User: What are the two sequences?

Advisor: The target, a bacterial four helix bundle protein: MDILQEKAYAFALRIVRLSEYLNNEKKEFILSKKILDSGTNIGLLIEEGKQGENRPDFVQKYSVANKEAFKSNFLLRLLRDSKKVTRTQSASLLTDCEELQKLLITSLKTARKNE

The starting design, a 71-residue minibinder: MTDREVVKEVLRRAGLNPDDLSDEEFNELLAAYRRYRESGIPFPFAGVKEDTAGLSKSEAIRAILESFTPL

Predicted structure:
């Protein structure tokens, strides 16, 4: 499993824990569902891209994964600024999310250059 | 840093003097930090000031306790 897959899976696990916290401790069910969906889709789409038949399929899946990562970043900042989580709680999640964004962007740049 | 030194630093960043806490208040924070440390996630001090800005002592302690719940 490559480093992007490992980090995306680790992030998904943390997002599951975040979703549980929001549901159980903050009674925030709507944003919890949104972040759970976007945060877990990053890794799912990376897995689909790895199984793709060709480079355009890989590029498409990674492009959508990157959009999910940007959506996750937005939702994490929204949760922080609406005080559903503290800045200290969200800081490392945002760092992990931004690392995934950078890795996906790099992978896409390489793939698109070779098109 | 020892666990106690971490808690004192967090309190200072929150604008609180650690010496102004009762033993009970301090020990509650210490226990919470020790549970947090088991997560393996490094505690990010940078957000403490913003998380506690403008809060009373009791509100600031509650915010710090919340921050010691690792996500």
């Amino acid at each position: 499993m490559d480093i992007l897959q490992e980090k995306a899976y680790a992030f998904a696990l943390r997002i599951v824990r975040l979703s549980e916290y929001l549901n159980n401790e903050k009674k925030e069910f709507i944003l919890s569902k949104k972040i759970l969906d976007s945060g877990t889709n990053i890794g799912l789409l990376i897995e689909e891209g790895k199984q793709g038949e060709n480079r355009p399929d890989f590029v498409q899946k990674y492009s959508v994964a990157n959009k999910e990562a940007f959506k996750s970043n937005f939702l994490l900042r929204l949760l922080r600024d609406s005080k559903k989580v503290t800045r200290t709680q969200s800081a490392s999640l945002l760092t992990d999310c931004e690392e995934l964004q950078k890795l996906l962007i790099t992978s896409l740049k390489t793939a698109r250059k070779n098109e | 840093m020892t666990d106690r030194e971490v808690v004192k630093e967090v309190l200072r960043r929150a604008g609180l003097n650690p010496d102004d806490l009762s033993d009970e208040e301090f020990n509650e924070l210490l226990a919470a930090y020790r549970r947090y440390r088991e997560s393996g996630i490094p505690f990010p001090f940078a957000g403490v000031k913003e998380d506690t800005a403008g809060l009373s002592k009791s509100e600031a302690i509650r915010a710090i306790l919340e921050s010691f719940t690792p996500l």

User: Where is the site?

Advisor: It spans the target's helical residues R14, R17, L18, Y21, K26, R87, T88, Q89, A91, S92 and L93, plus V85 and T86 in a loop. All structures and effects here come from a structural model and remain unverified predictions.

Each step mutates the running best. Mutated positions are always the binder's, and the residues they contact are the target's.

User: The first step is G to S at position 47, in helix 3, and E to G at position 66, in helix 4. G47 grazes R87 and T88. E66 makes a salt bridge with K26, hydrogen bonds to Y21 and Q89, and touches T86. What happens to affinity?

Advisor: Predicted affinity falls sharply, and the binder cannot be placed reliably. Glycine has no side chain to reach Y21 or K26, a plausible cause, though S47 may contribute.

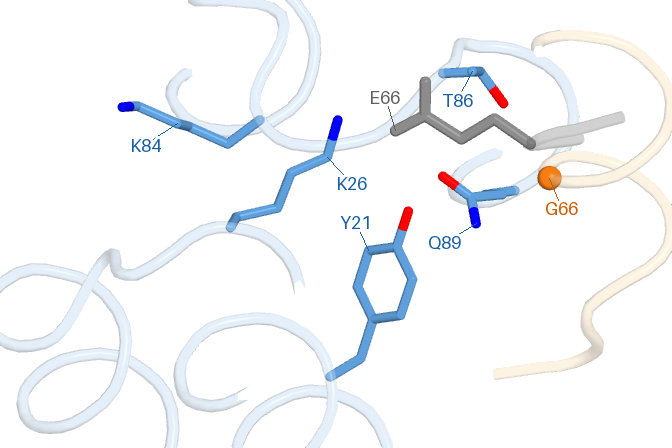
E to G at position 66 near target Y21, K26 and Q89, with the old side chain gray, the new orange and target residues blue. Dashes in these pictures mark polar contacts in a single prediction; a bond that most other predictions lack is treated as absent in the text.

User: Next come T to S at position 69 and L to M at position 71, in the tail. T69 touches Y21, and L71 touches Y21, V85 and Q89. Their backbones hydrogen bond to Q89 and R14, respectively. Does binding improve?

Advisor: No, predicted binding declines steeply, with no dependable pose. Both mutations remove branched side chains, which may fit better against Y21.

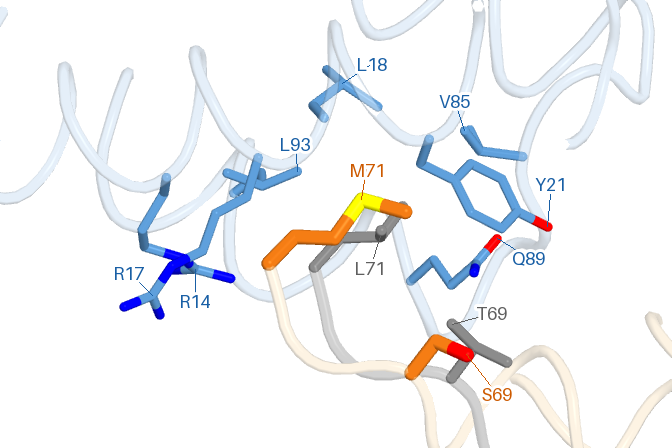
L to M at position 71 and T to S at position 69, with target Y21, V85 and Q89.

User: What is the verdict on P to W at position 70, whose backbone bonds to R17, with L to Y at position 71, beside Y21?

Advisor: Unfavourable; predicted binding goes down. W70 leans on R17 but loses the hydrogen bond. Y71 adds contact with R17, L18 and L93, and bonds to the backbone of Q89 and S90. The added contacts leave the decline unexplained.

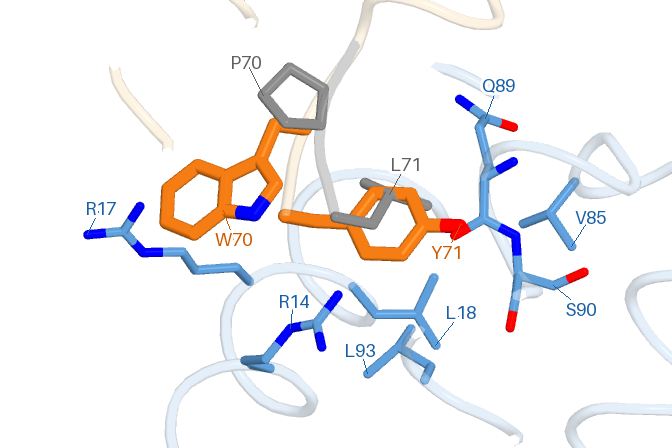
L to Y at position 71 and P to W at position 70, with target R17, L18 and Q89.

User: Consider D to N at position 51, in helix 3, and A to V at position 63, in helix 4. D51 touches T86 and bonds to the backbone of R87 and T88, while A63 skims T86. Is the effect positive, negative or null?

Advisor: Negative in the prediction, and the pose becomes uncertain. Backbone NH groups at the start of a helix often favour an acid, so neutral asparagine may be a poorer partner here. V63 could also matter.

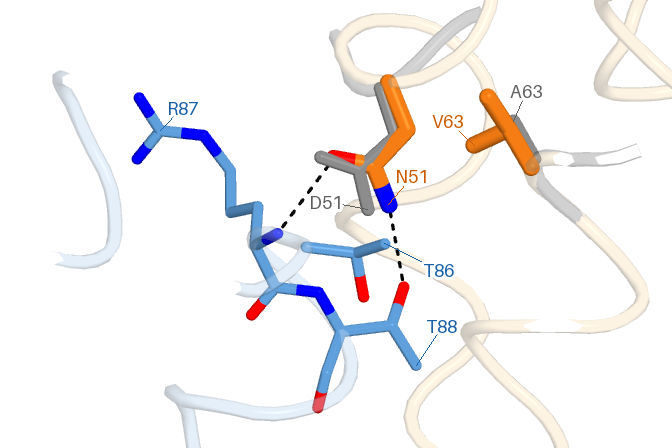
D to N at position 51 and A to V at position 63, with target T86, R87 and T88.

User: Loop residues F43 and P44 both touch T88, and P44 also meets A91. Should F to V at position 43 with P to E at position 44 change binding?

Advisor: Predicted binding stays about the same. V43 loses steady contact, while E44 keeps both neighbours and adds a backbone hydrogen bond to T88. Loss and gain may cancel. The starting design remains the running best.

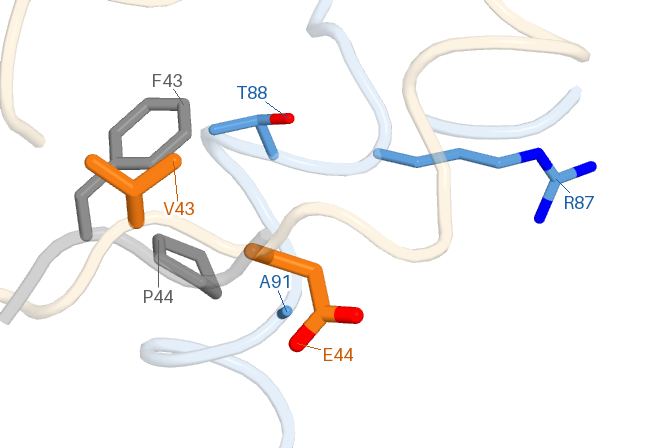
P to E at position 44 and F to V at position 43, with target T88 and A91.

User: What happens with G to A at position 47, which grazes R87 and T88, plus T to I at position 69, which rests on Y21?

Advisor: Predicted affinity rises sharply, and both mutations enter the running best. A47 now nestles against R87 and T88, and I69 keeps the Y21 contact and backbone bond to Q89. Alanine probably fills a small gap and steadies its helix, while isoleucine offers the tyrosine ring more nonpolar surface. Their shares cannot be separated. Binder S67 also trades its T88 hydrogen bond for simple contact.

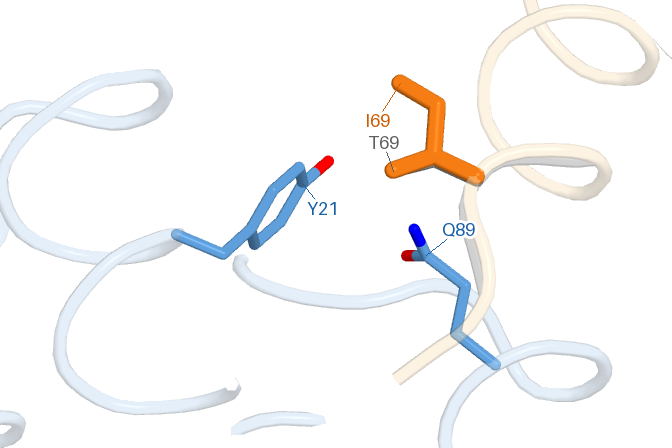
T to I at position 69, with target Y21 and Q89.

User: P44 touches T88 and A91. S67, in helix 4, bonds to T86 and touches T88. Do P to V at position 44 and S to D at position 67 improve binding?

Advisor: Yes, predicted binding improves, and both are carried forward. V44 keeps only A91, D67 bonds to both T86 and T88, and binder I41 gains contact with R14. A carboxylate can accept hydrogen bonds from two threonines at once, which may explain the gain, though it belongs to the pair.

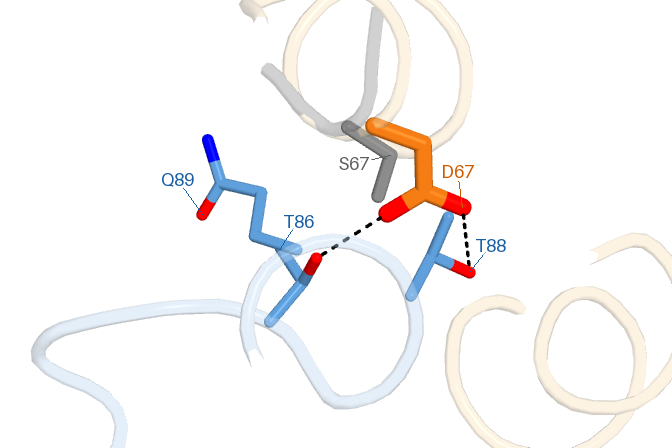
S to D at position 67, with target T86 and T88.

User: What is the verdict on I to K at position 41, a loop residue against R14, with E to L at position 66, the partner of Y21 and K26?

Advisor: Strongly unfavourable; predicted binding goes down. K41 only brushes R17, and L66 keeps just the backbone bond to Q89. Leucine cannot replace the acid's polar bonds, and the nearby arginines may repel lysine.

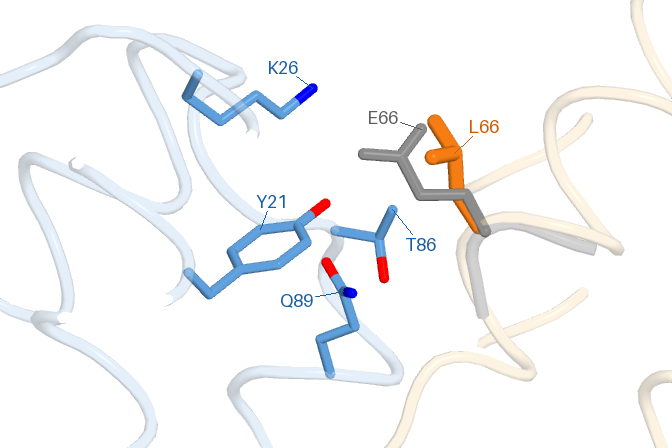
E to L at position 66, with target Y21, K26 and Q89.

User: D51 now bonds to T88's side chain as well as the R87 and T88 backbone, and E66 pairs with K26. What is the effect of D to L at position 51 and E to H at position 66?

Advisor: Strongly negative in the model. L51 has no lasting contact, H66 keeps only its backbone bond to Q89, and binder A47 and E50 let go of R87. Removing both acids probably dismantles two polar anchors.

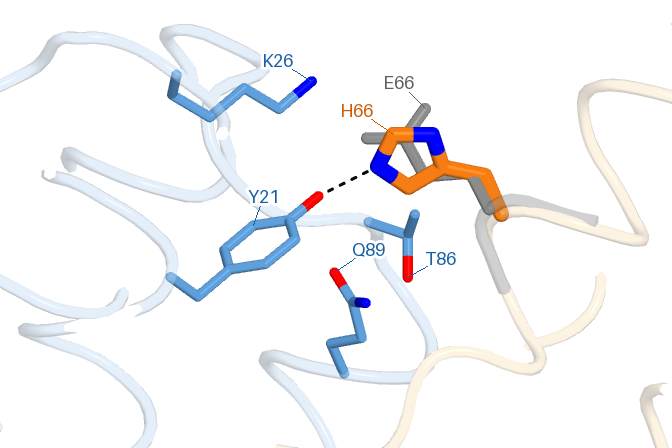
E to H at position 66, with target Y21, K26 and Q89.

User: F43 lies against T88, and A47 against R87 and T88. Should F to N at position 43 with A to H at position 47 change binding?

Advisor: Yes, the prediction is much worse. H47 keeps both neighbours, but N43 loses T88, binder V44 loses A91, and binder I69 loses its Q89 bond. Histidine's bulk may nudge the surfaces apart.

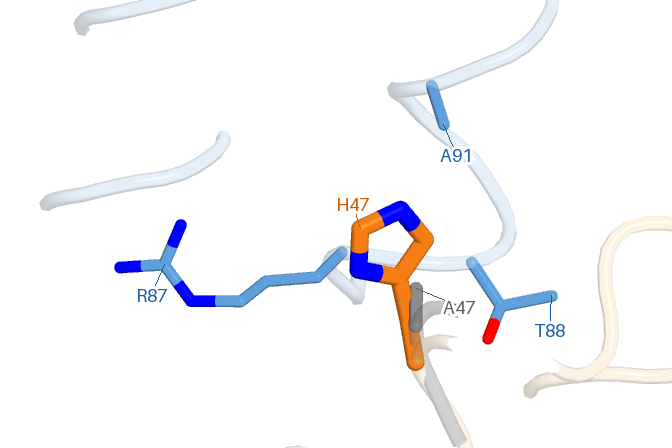
A to H at position 47, with target R87, T88 and A91.

User: What happens with V to S at position 44, against A91, and L to S at position 71, against Y21 and Q89?

Advisor: Predicted affinity plunges, and no convincing pose emerges. Small, polar serines probably leave nonpolar surface uncovered at both spots.

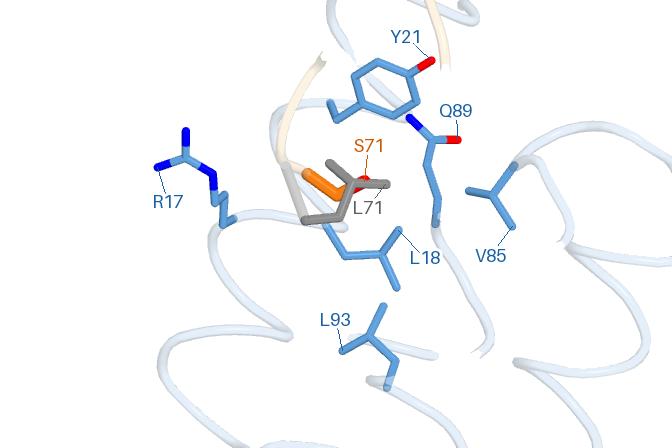
L to S at position 71 near target Y21 and Q89, with the variant laid onto the earlier design's pose.

User: Does binding improve with D to N at position 51, bonded to R87 and T88, and L to W at position 71, beside Y21?

Advisor: No, predicted binding declines greatly, and the placement is unreliable. Tryptophan may be too large for leucine's niche, but the lost charge at 51 could equally be responsible.

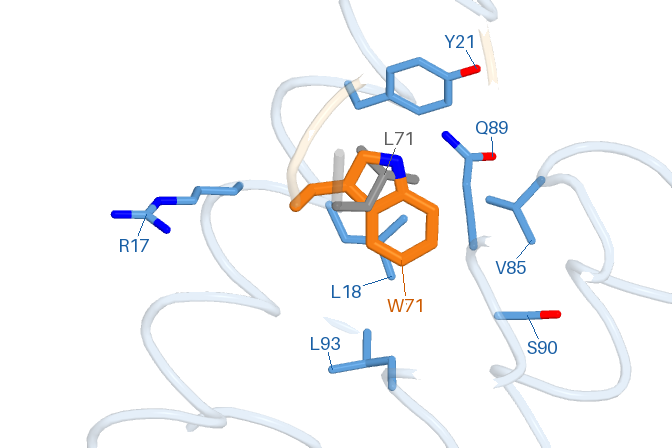
L to W at position 71, with target L18, Y21 and Q89.

User: What is the verdict on F to Y at position 43, against T88, with D to N at position 51, which contacts T86 through T88?

Advisor: Very unfavourable in the prediction. Y43 still meets T88. N51 keeps bonds to R87's backbone and T88's side chain, but loses T86 and the T88 backbone bond. Three different pairings with N51 have declined, suggesting that the charge matters, although none isolates it.

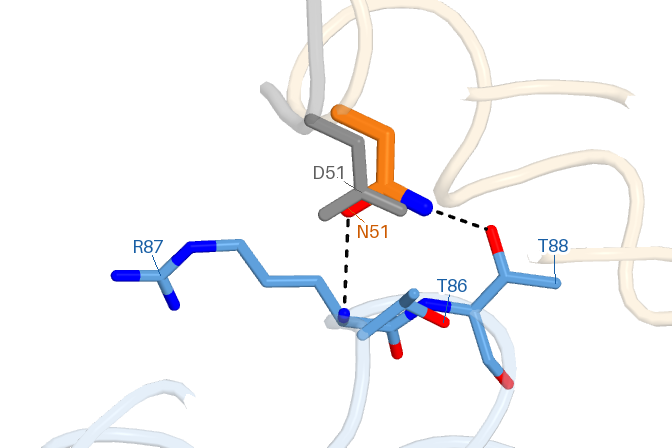
D to N at position 51, with target T86, R87 and T88.

User: D67 bonds to T86 and T88, and L71 touches Y21 and Q89. What is the effect of D to E at position 67 with L to G at position 71?

Advisor: The predicted effect is strongly negative, with no trustworthy pose. Glycine removes the tail's final side chain, and the longer glutamate may overshoot the threonines.

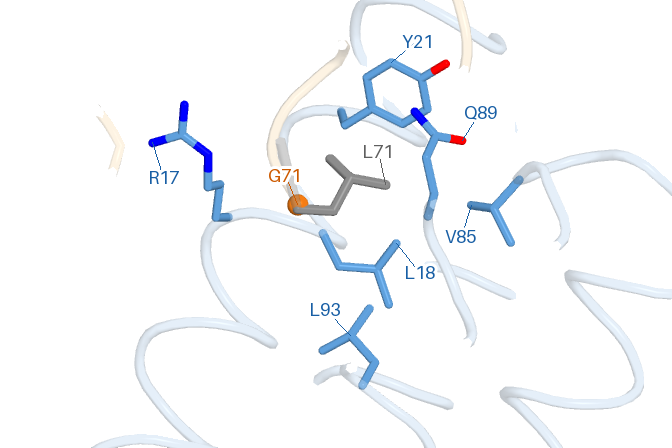
L to G at position 71 near target Y21 and Q89, with the variant laid onto the earlier design's pose.

User: F43 and A47 both touch T88, and A47 also meets R87. Should F to S at position 43 with A to G at position 47 change binding?

Advisor: Yes, predicted binding is far weaker. S43 hardly reaches T88, and binder V44 loses A91. Binder G47 and V48 form backbone bonds to T88, and binder F45 touches it, but these apparently cannot replace the lost side-chain fit.

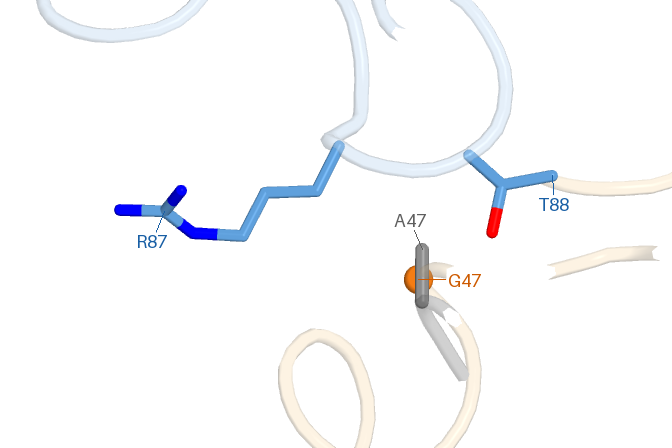
A to G at position 47, with target R87 and T88.

User: What happens with T to S at position 2, which makes no regular target contact, and A to L at position 47, against R87 and T88?

Advisor: Predicted affinity falls. S2 stays clear, and L47 only skims T88. Binder A46 takes over the R87 and T88 contacts, while binder D51 swaps its bond to R87's backbone for a salt bridge. Leucine seems too big for alanine's space.

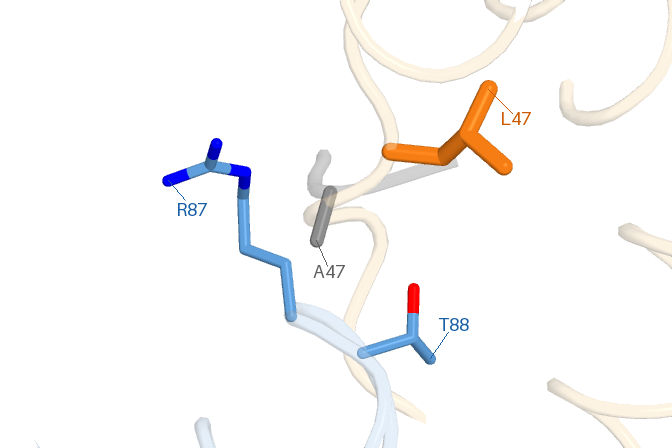
A to L at position 47, with target R87 and T88.

User: Does binding improve if that same T to S at position 2 accompanies A to D at position 47, again beside R87 and T88?

Advisor: No, predicted binding declines steeply. D47 only grazes R87, and binder E50 and D51 lose contacts with that arginine. Since both steps share S2, aspartate looks worse here than leucine, perhaps because it crowds the binder's other acids.

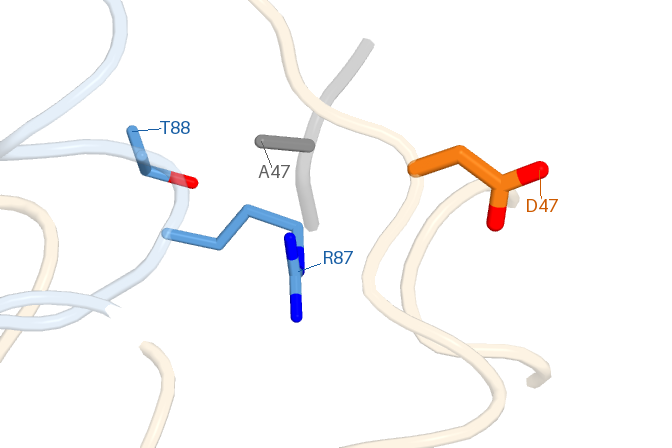
A to D at position 47, with target R87 and T88.

User: What is the verdict on P to Q at position 42, a loop residue brushing S92, with D to W at position 51, bonded to R87 and T88?

Advisor: Highly unfavourable; predicted binding goes down. Q42 still brushes S92. W51 rests on T86 and R87 but makes none of the hydrogen bonds, suggesting that bulk cannot substitute for them.

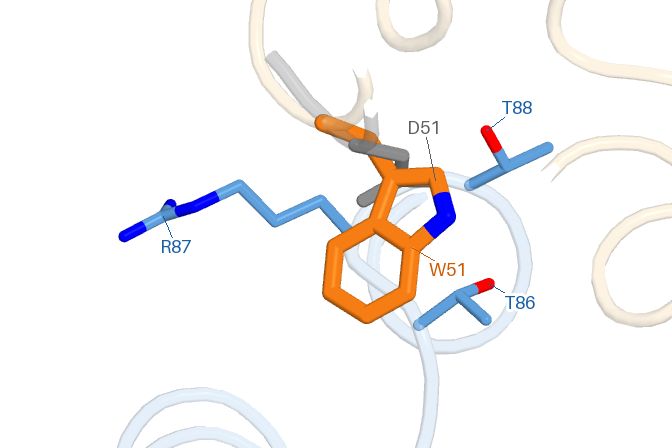
D to W at position 51, with target T86, R87 and T88.

User: E50, in helix 3, forms a salt bridge with R87, and D51 bonds to R87 and T88. What is the effect of E to R at position 50 with D to Y at position 51?

Advisor: Strongly negative in the prediction, and the binder shifts position. R50 loses steady contact, and Y51 only skims R87, T88 and A91. Arginine probably repels R87, while tyrosine forfeits the acid's bonds.

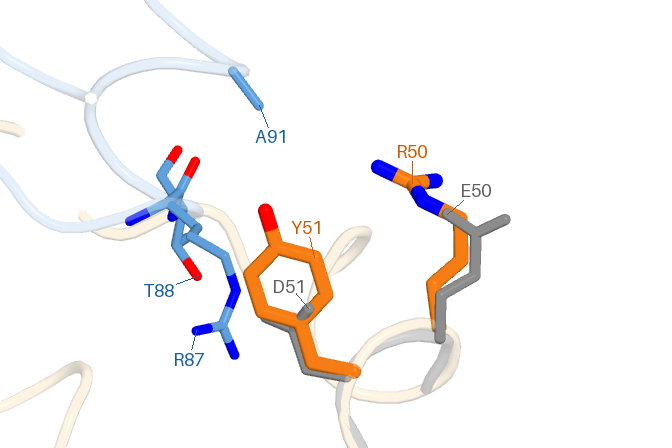
D to Y at position 51 and E to R at position 50 near target R87, T88 and A91, with the old binder laid onto the new pose.

User: Which design is best overall?

Advisor: The one with V44, A47, D67 and I69. It is predicted to bind far better than the start, with a confidently modelled interface.

Its sequence is: MTDREVVKEVLRRAGLNPDDLSDEEFNELLAAYRRYRESGIPFVFAAVKEDTAGLSKSEAIRAILEDFIPL

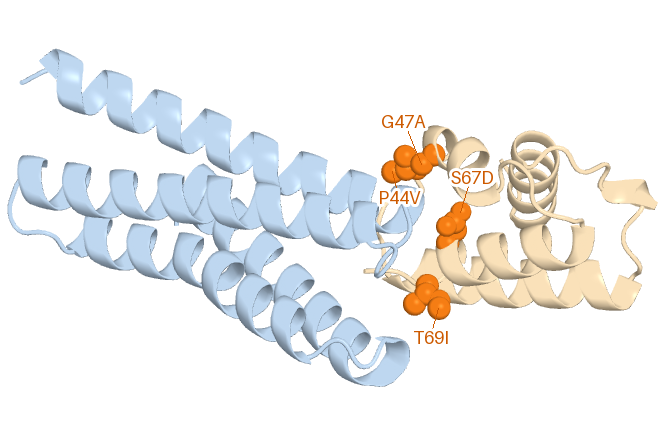
The whole final complex, with the target pale blue, the binder pale orange and side chains that differ from the start as orange spheres.

User: What does this target want from a binder?

Advisor: Mutations come in pairs, so individual roles are inferred. The predictions favour four acids on the binder: E50 for target R87, D51 for the R87 and T88 backbone, E66 for Y21 and K26, and D67 for T86 and T88.

They also favour well-sized nonpolar side chains: alanine at binder position 47 against target R87 and T88, and isoleucine at 69 and leucine at 71 against Y21. Binder I41, F43 and V44 add contacts with target R14, T88 and A91, though 43 and 44 tolerate some change.

The predictions argue against removing those acids, putting bulk or charge at 47, or replacing L71 with something tiny or aromatic, even when it adds contacts.